Reviewing a minibinder against a Chloroflexota 4Fe-4S ferredoxin-type domain-containing protein

This site asks a binder to pair with the exposed backbone of a strand while covering a helix whose greasy side chains lie among long, positively charged ones. The problem is to bury the nonpolar surface without stranding the polar groups. The target is a 4Fe-4S ferredoxin-type domain-containing protein from Chloroflexota, and the binder has 94 residues. All structures and binding effects here come from computation, not measurement.

Target sequence: MSKLFKQEPVLLHKTGPQVIQEINACIGCNECLLACPALAEPITIDRLNHETIAGSISPAVARFARTCYQCGACVSPCPVGLHRDAMMMWLKVRLIRDDWGG

Starting design: QHYLSPSGSGPEFQEPFREMEAEGYRLIGVRAVGDSLEFFHVDPKTNELRKVIADLTKMRRAAAEYSPEFRRDVEAMSRDPPAAARLYNRIIWQ

At the start, binder residues 49 to 53 pair with the backbone of target K6 to V10. Binder helices gather around target L4 and F5, and the binder's sheet lies against the target helix carrying M89 to W100.

The first candidate is W93Y, in a binder loop where the tryptophan rests against target R66, K92, L95 and I96. According to the prediction, it makes the binder no better or worse at holding the target. Tyrosine keeps only the R66 contact, which suggests that the indole's wider coverage is not essential. The starting design stays.

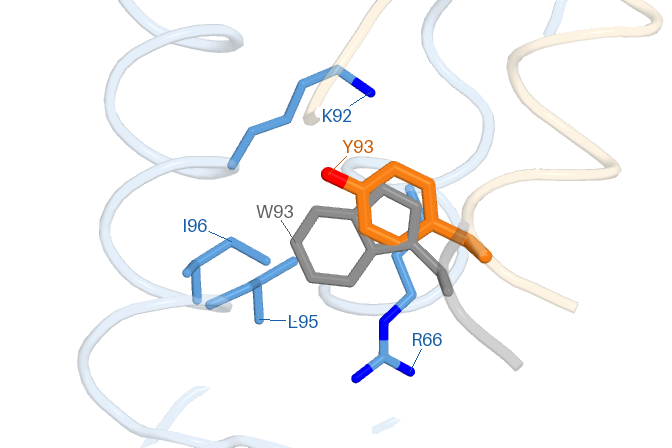
W93Y near target R66, K92, L95 and I96, with the old side chain gray, the new one orange and target residues blue. Here and below, any dashes link polar atoms that lie close in one sampled model; the text goes by what most predictions agree on, which may be fewer bonds.

Next is L49H, on the binder's pairing strand. The leucine shares backbone hydrogen bonds with target V10 and touches both V10 and target M89. What L49H does, basically, is leave predicted binding as it was. Histidine retains those contacts and adds target H13, while binder I28 loses target M89. A polar side chain of similar size apparently fits, but it is not adopted.

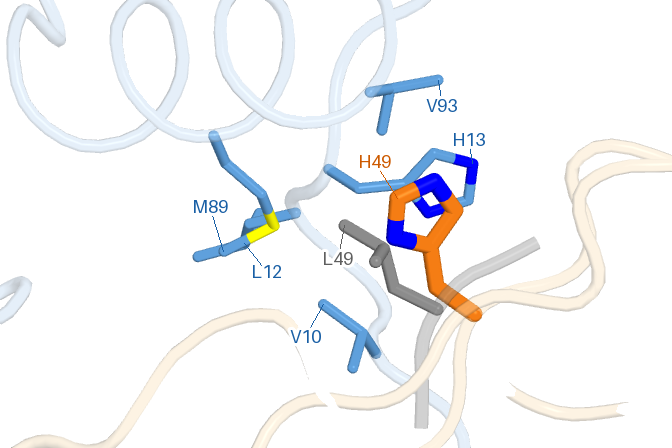
L49H among target V10, L12, H13, M89 and V93.

I28V shortens a residue on the binder's first strand that touches target M89, K92 and I96. If the binder takes it on, engagement with the target will likely be preserved. Valine keeps I96 and trades the other two for target V93. Elsewhere, a hydrogen bond to target R97 appears and contacts with target W100 disappear, so gains and losses may cancel. Isoleucine stays.

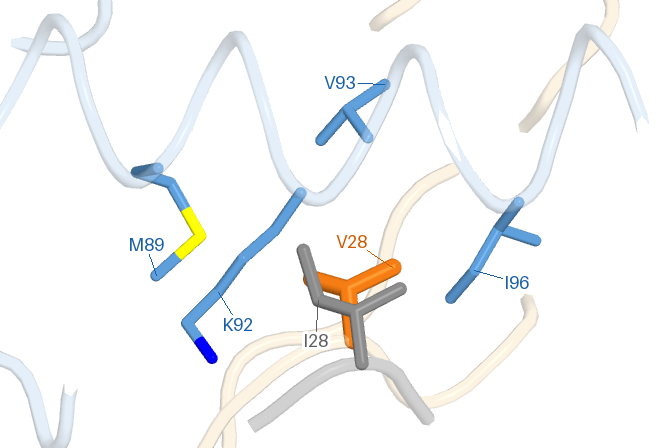
I28V beside target M89, K92, V93 and I96.

F40M replaces a ring on the binder's second strand that meets target V10, Q70 and M89. When it goes into the binder, predicted affinity holds. Methionine gives up Q70 but still covers the two nonpolar partners, so hydrophobic bulk may matter more than aromaticity. The mutation is not kept.

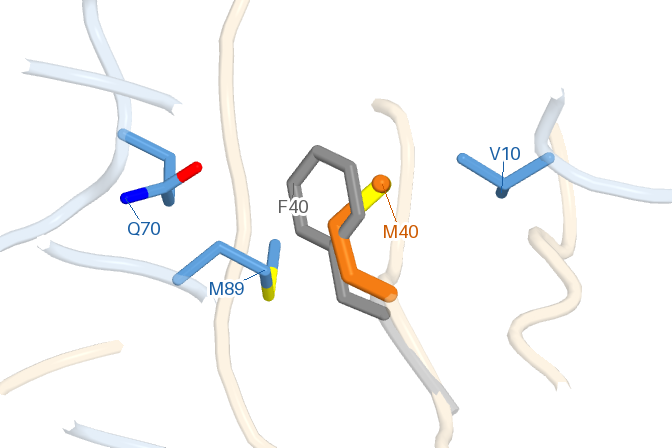
F40M with target V10, Q70 and M89.

V30H changes a first-strand binder residue that only grazes target Y69. Relative to the best design so far, it does not alter the modelled association. Histidine merely skims target Y69 and Q70, probably too distant to contribute much. Binder R86 gains a hydrogen bond to Y69, binder W93 loses target K92 and L95, and the design stays as it was.

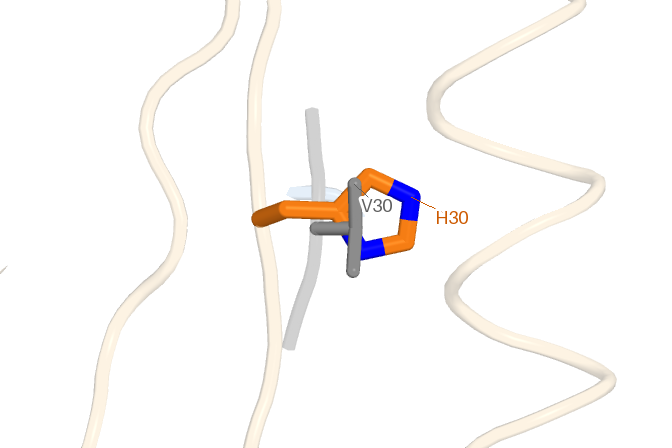
V30H, with no target residue close enough to be drawn.

M59F sits in the binder's second helix, where methionine lies against target L4 and F5. This variant is expected to keep the affinity of the best design so far. Phenylalanine touches the same pair, while neighbouring binder residues lose contacts with target M1 and L4. The ring seems to offer no net advantage, and methionine remains.

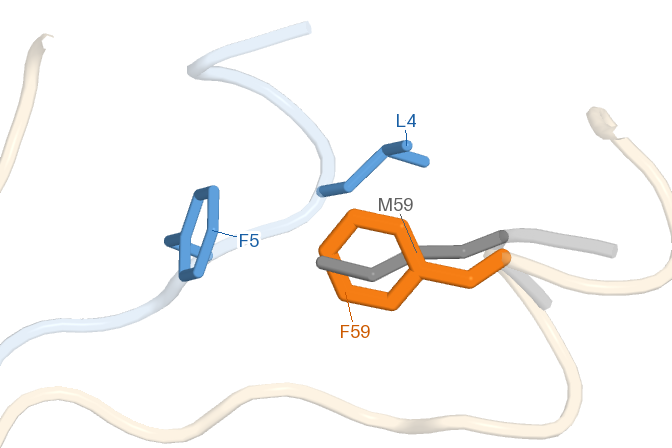
M59F against target L4 and F5.

P44M alters a binder loop whose proline touches target W100. According to the prediction, it makes the binder far better at holding the target. Methionine lies along target I96 and R97, and its backbone hydrogen-bonds to R97. Binder N47 also gains a hydrogen bond to R97, and the backbone of binder I28 gains one to target K92. A long, flexible side chain plausibly suits the isoleucine and the arginine's nonpolar stem, letting the loop settle against the helix. This becomes the best design so far, and P44M is carried forward.

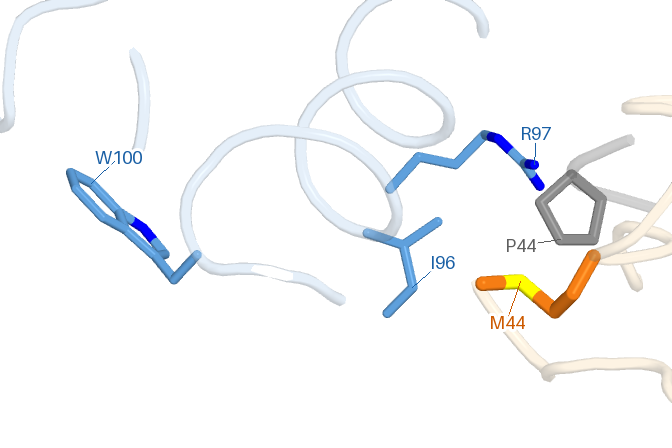
P44M near target I96, R97 and W100.

F13I, in the binder's first helix, replaces a ring in contact with target F5. Its effect, basically, is to leave predicted binding unchanged. Isoleucine hardly reaches F5, but binder V52, A54 and M59 still surround that residue, which may explain the tolerance. Phenylalanine stays.

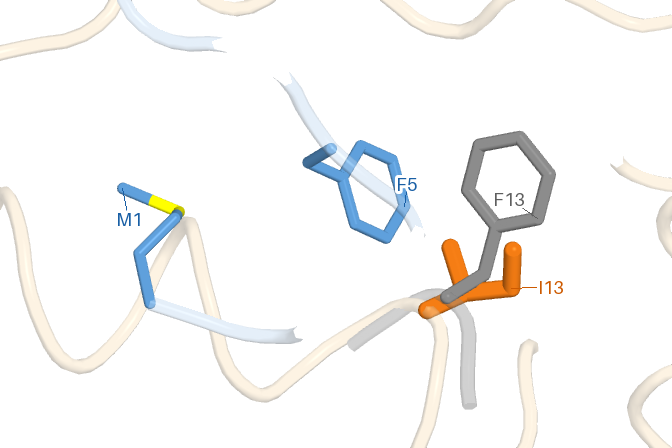
F13I near target M1 and F5.

N47Q lengthens a residue on the binder's pairing strand. The asparagine rests against target R97 and hydrogen-bonds to it, while its backbone bonds to target H13. With this mutation, engagement will likely be impaired. Glutamine keeps both hydrogen bonds but loses the close packing, and the backbone of binder M44 loses its bond to R97. The extra methylene may disturb the fit around the arginine, so asparagine is retained.

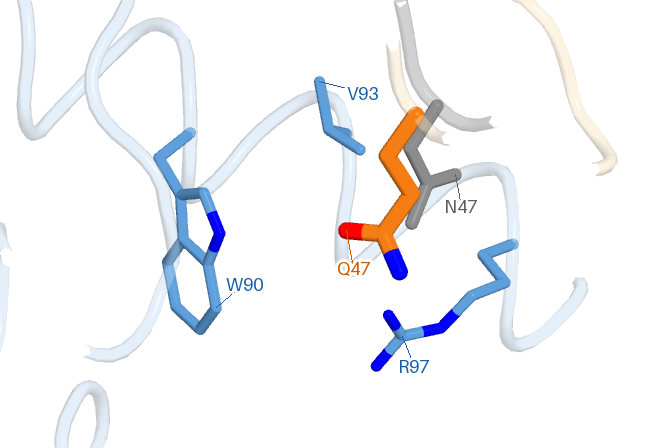
N47Q with target W90, V93 and R97.

M44L revisits the binder loop, where methionine contacts target I96 and R97 and bonds to R97 through its backbone. With leucine there, predicted affinity falls sharply. Leucine makes the same contacts, but binder I28 and N89 lose their hydrogen bonds to target K92, and binder N47 no longer rests against R97. Since both proline and leucine fare much worse, methionine's unbranched reach may be what seats this region properly. Methionine stays.

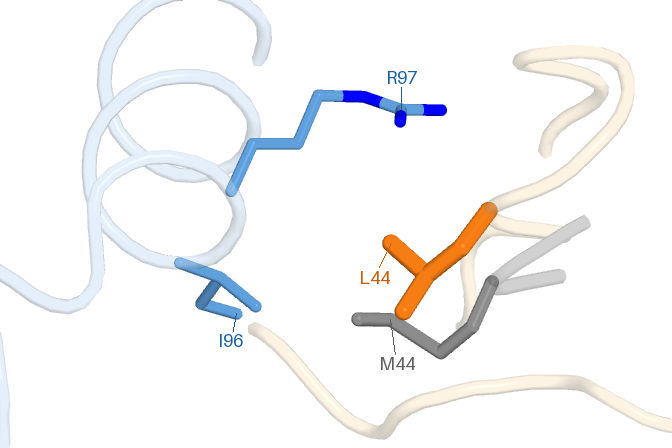
M44L against target I96 and R97.

L49F enlarges the binder leucine, which now touches target V10, H13 and M89 while pairing with the V10 backbone. Relative to the best design so far, it greatly weakens the modelled association. Phenylalanine keeps those contacts and adds target V93, yet binder N47 loses its packing against target R97 and binder N89 its bond to target K92. The larger ring may wedge the target helix away. It is set aside.

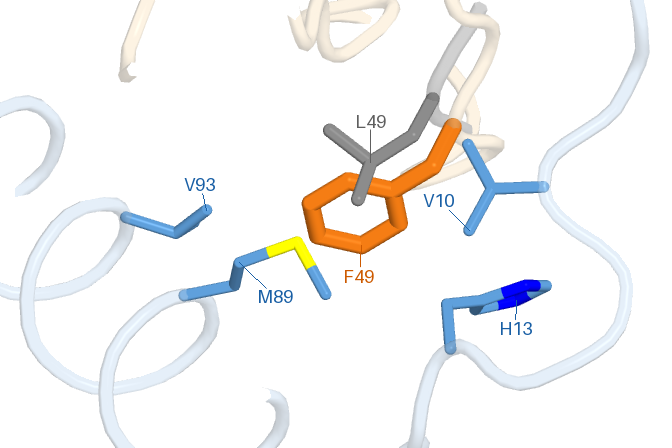
L49F among target V10, H13, M89 and V93.

R31N shortens a first-strand binder arginine that lies against target Q70. The variant is predicted to lose affinity. Asparagine touches target Y69, Q70 and C71 and hydrogen-bonds to the Q70 backbone, while binder N89 loses its bond to target K92. The richer local contacts do not explain the decline, and arginine is kept.

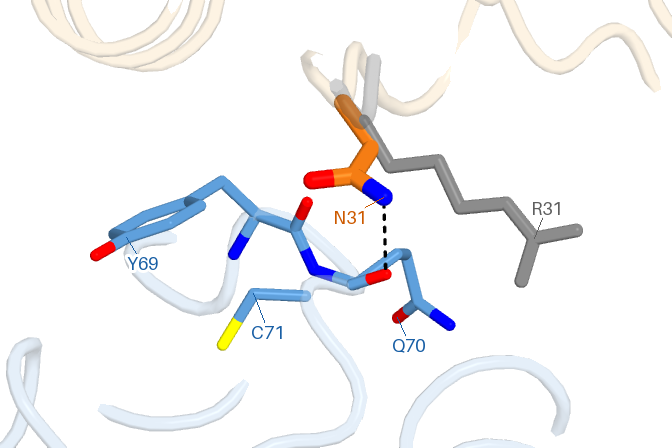
R31N beside target Y69, Q70 and C71.

R26G removes a side chain on the binder's first strand that touches target I96. According to the prediction, it makes the binder better at holding the target. Glycine only brushes target I96 and W100, and binder N89 gains a contact with target T67. Removing a bulky positive group may ease crowding or repulsion near a helix bearing target K92 and R97, though the contacts do not establish this. R26G joins P44M in the best design so far.

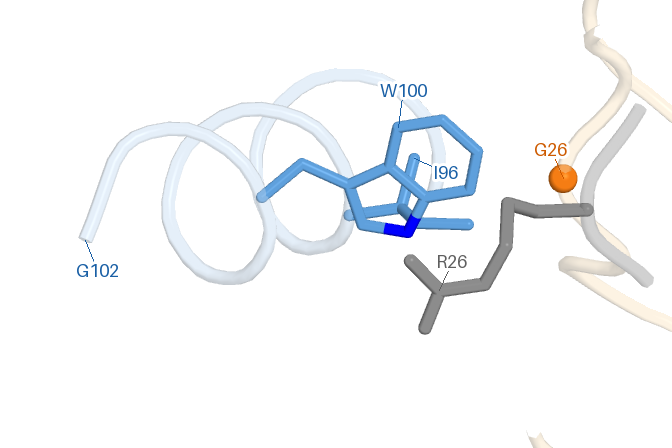
R26G near target I96, W100 and G102.

L49V shortens the binder leucine that sits among target V10, H13 and M89. What it does, basically, is reduce predicted binding by a wide margin. Valine keeps those partners and the backbone pairing, but binder I28 loses target M89, and binder N89 loses target T67 and K92. A short, beta-branched side chain may underfill the space between the target's strand and helix. Leucine stays.

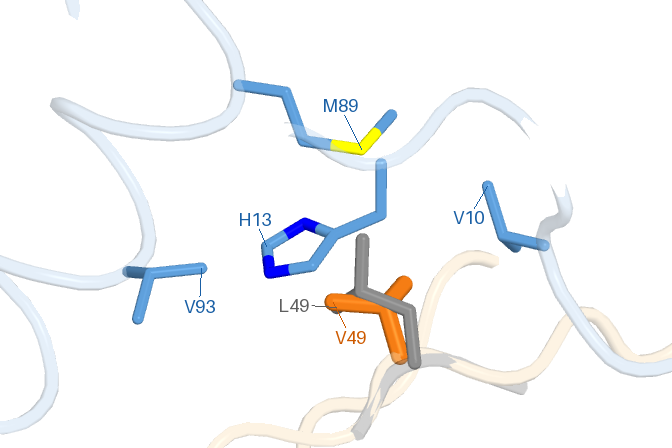
L49V with target V10, H13, M89 and V93.

D35S changes a binder loop residue that has no lasting contact with the target. If the binder takes it on, engagement will likely be preserved. Serine makes no lasting contact either, so this charge is probably too remote to matter. The mutation is not carried forward.

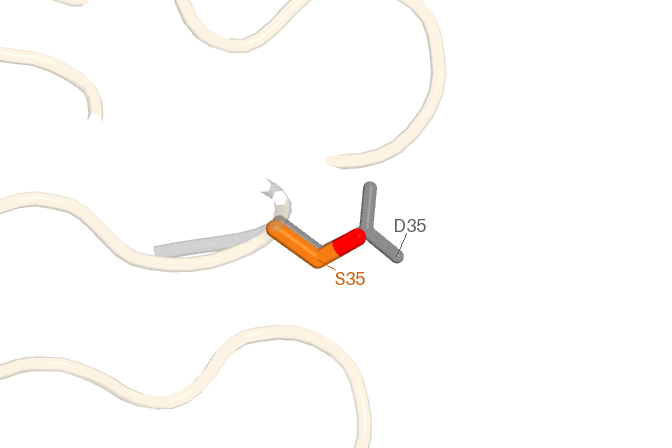
D35S, with no target residue near enough to be shown.

L49F is now tried with R26G present, again replacing the binder leucine that contacts target V10, H13 and M89. Predicted affinity falls steeply. The ring once more reaches target V93, while binder I28 and N89 lose their bonds to target K92, and N89 loses target T67. The repeated loss in two backgrounds supports the idea that the ring is too large, and leucine remains.

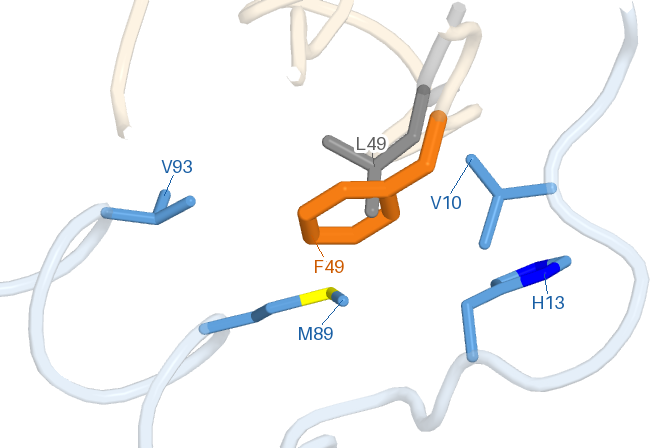
L49F in the R26G background, among target V10, H13, M89 and V93.

L49R puts a long, charged side chain in place of the same binder leucine, beside target V10, H13 and M89. Relative to the best design so far, it severely weakens the modelled association. Arginine hydrogen-bonds to target H13 and reaches target V93 but leaves M89. The bonds from binder I28 to target K92 and from binder N47 to target R97 disappear. Since histidine is tolerated in the starting design, excess length and a full charge are likelier causes than polarity alone. The mutation is dropped.

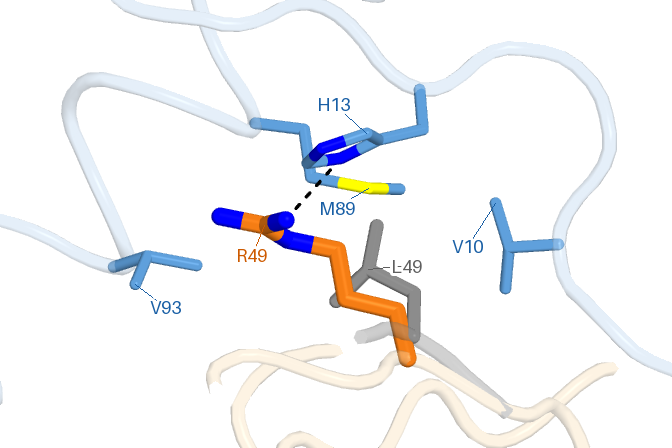
L49R among target V10, H13, M89 and V93.

The best design overall carries R26G+P44M. It is predicted to bind far better than the starting design, and its modelled interface is confident.

Final design: QHYLSPSGSGPEFQEPFREMEAEGYGLIGVRAVGDSLEFFHVDMKTNELRKVIADLTKMRRAAAEYSPEFRRDVEAMSRDPPAAARLYNRIIWQ

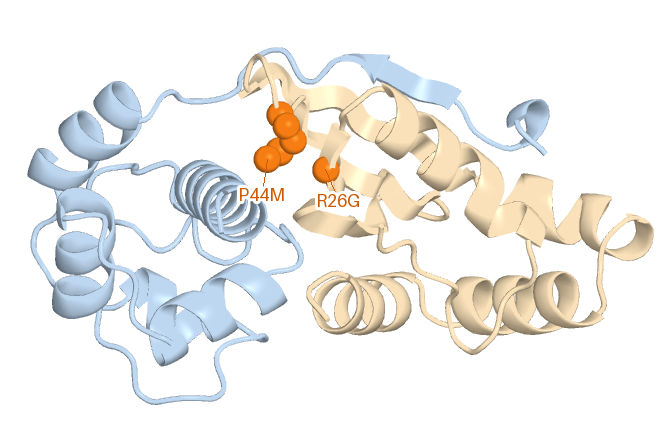
The whole final complex, with the target pale blue, the binder pale orange and the side chains that differ from the start as orange spheres.

For this target, the predictions favor backbone pairing from binder L49, K51 and I53 to target V10, E8 and K6, supported by a close fit against the target helix. On the binder, they favor methionine at 44 along target I96 and R97, the short amide of asparagine at 47 beside R97, and glycine over arginine at 26. Binder position 49 is best served by a medium-sized side chain, with leucine the supported choice and histidine tolerated only as tested in the starting design. Hydrophobic or aromatic residues at binder positions 13, 28, 40, 59 and 93 cover the remaining surface, and each accepts the one such replacement tried.

The predictions disfavor proline or leucine at binder position 44, glutamine at 47, asparagine in place of arginine at 31, and phenylalanine, valine or arginine at 49. Every mutation predicted to weaken binding also costs a hydrogen bond from another binder residue to target K92 or R97, often while keeping or adding contacts of its own. They therefore favor side chains that leave this network intact over those that simply touch more of the target.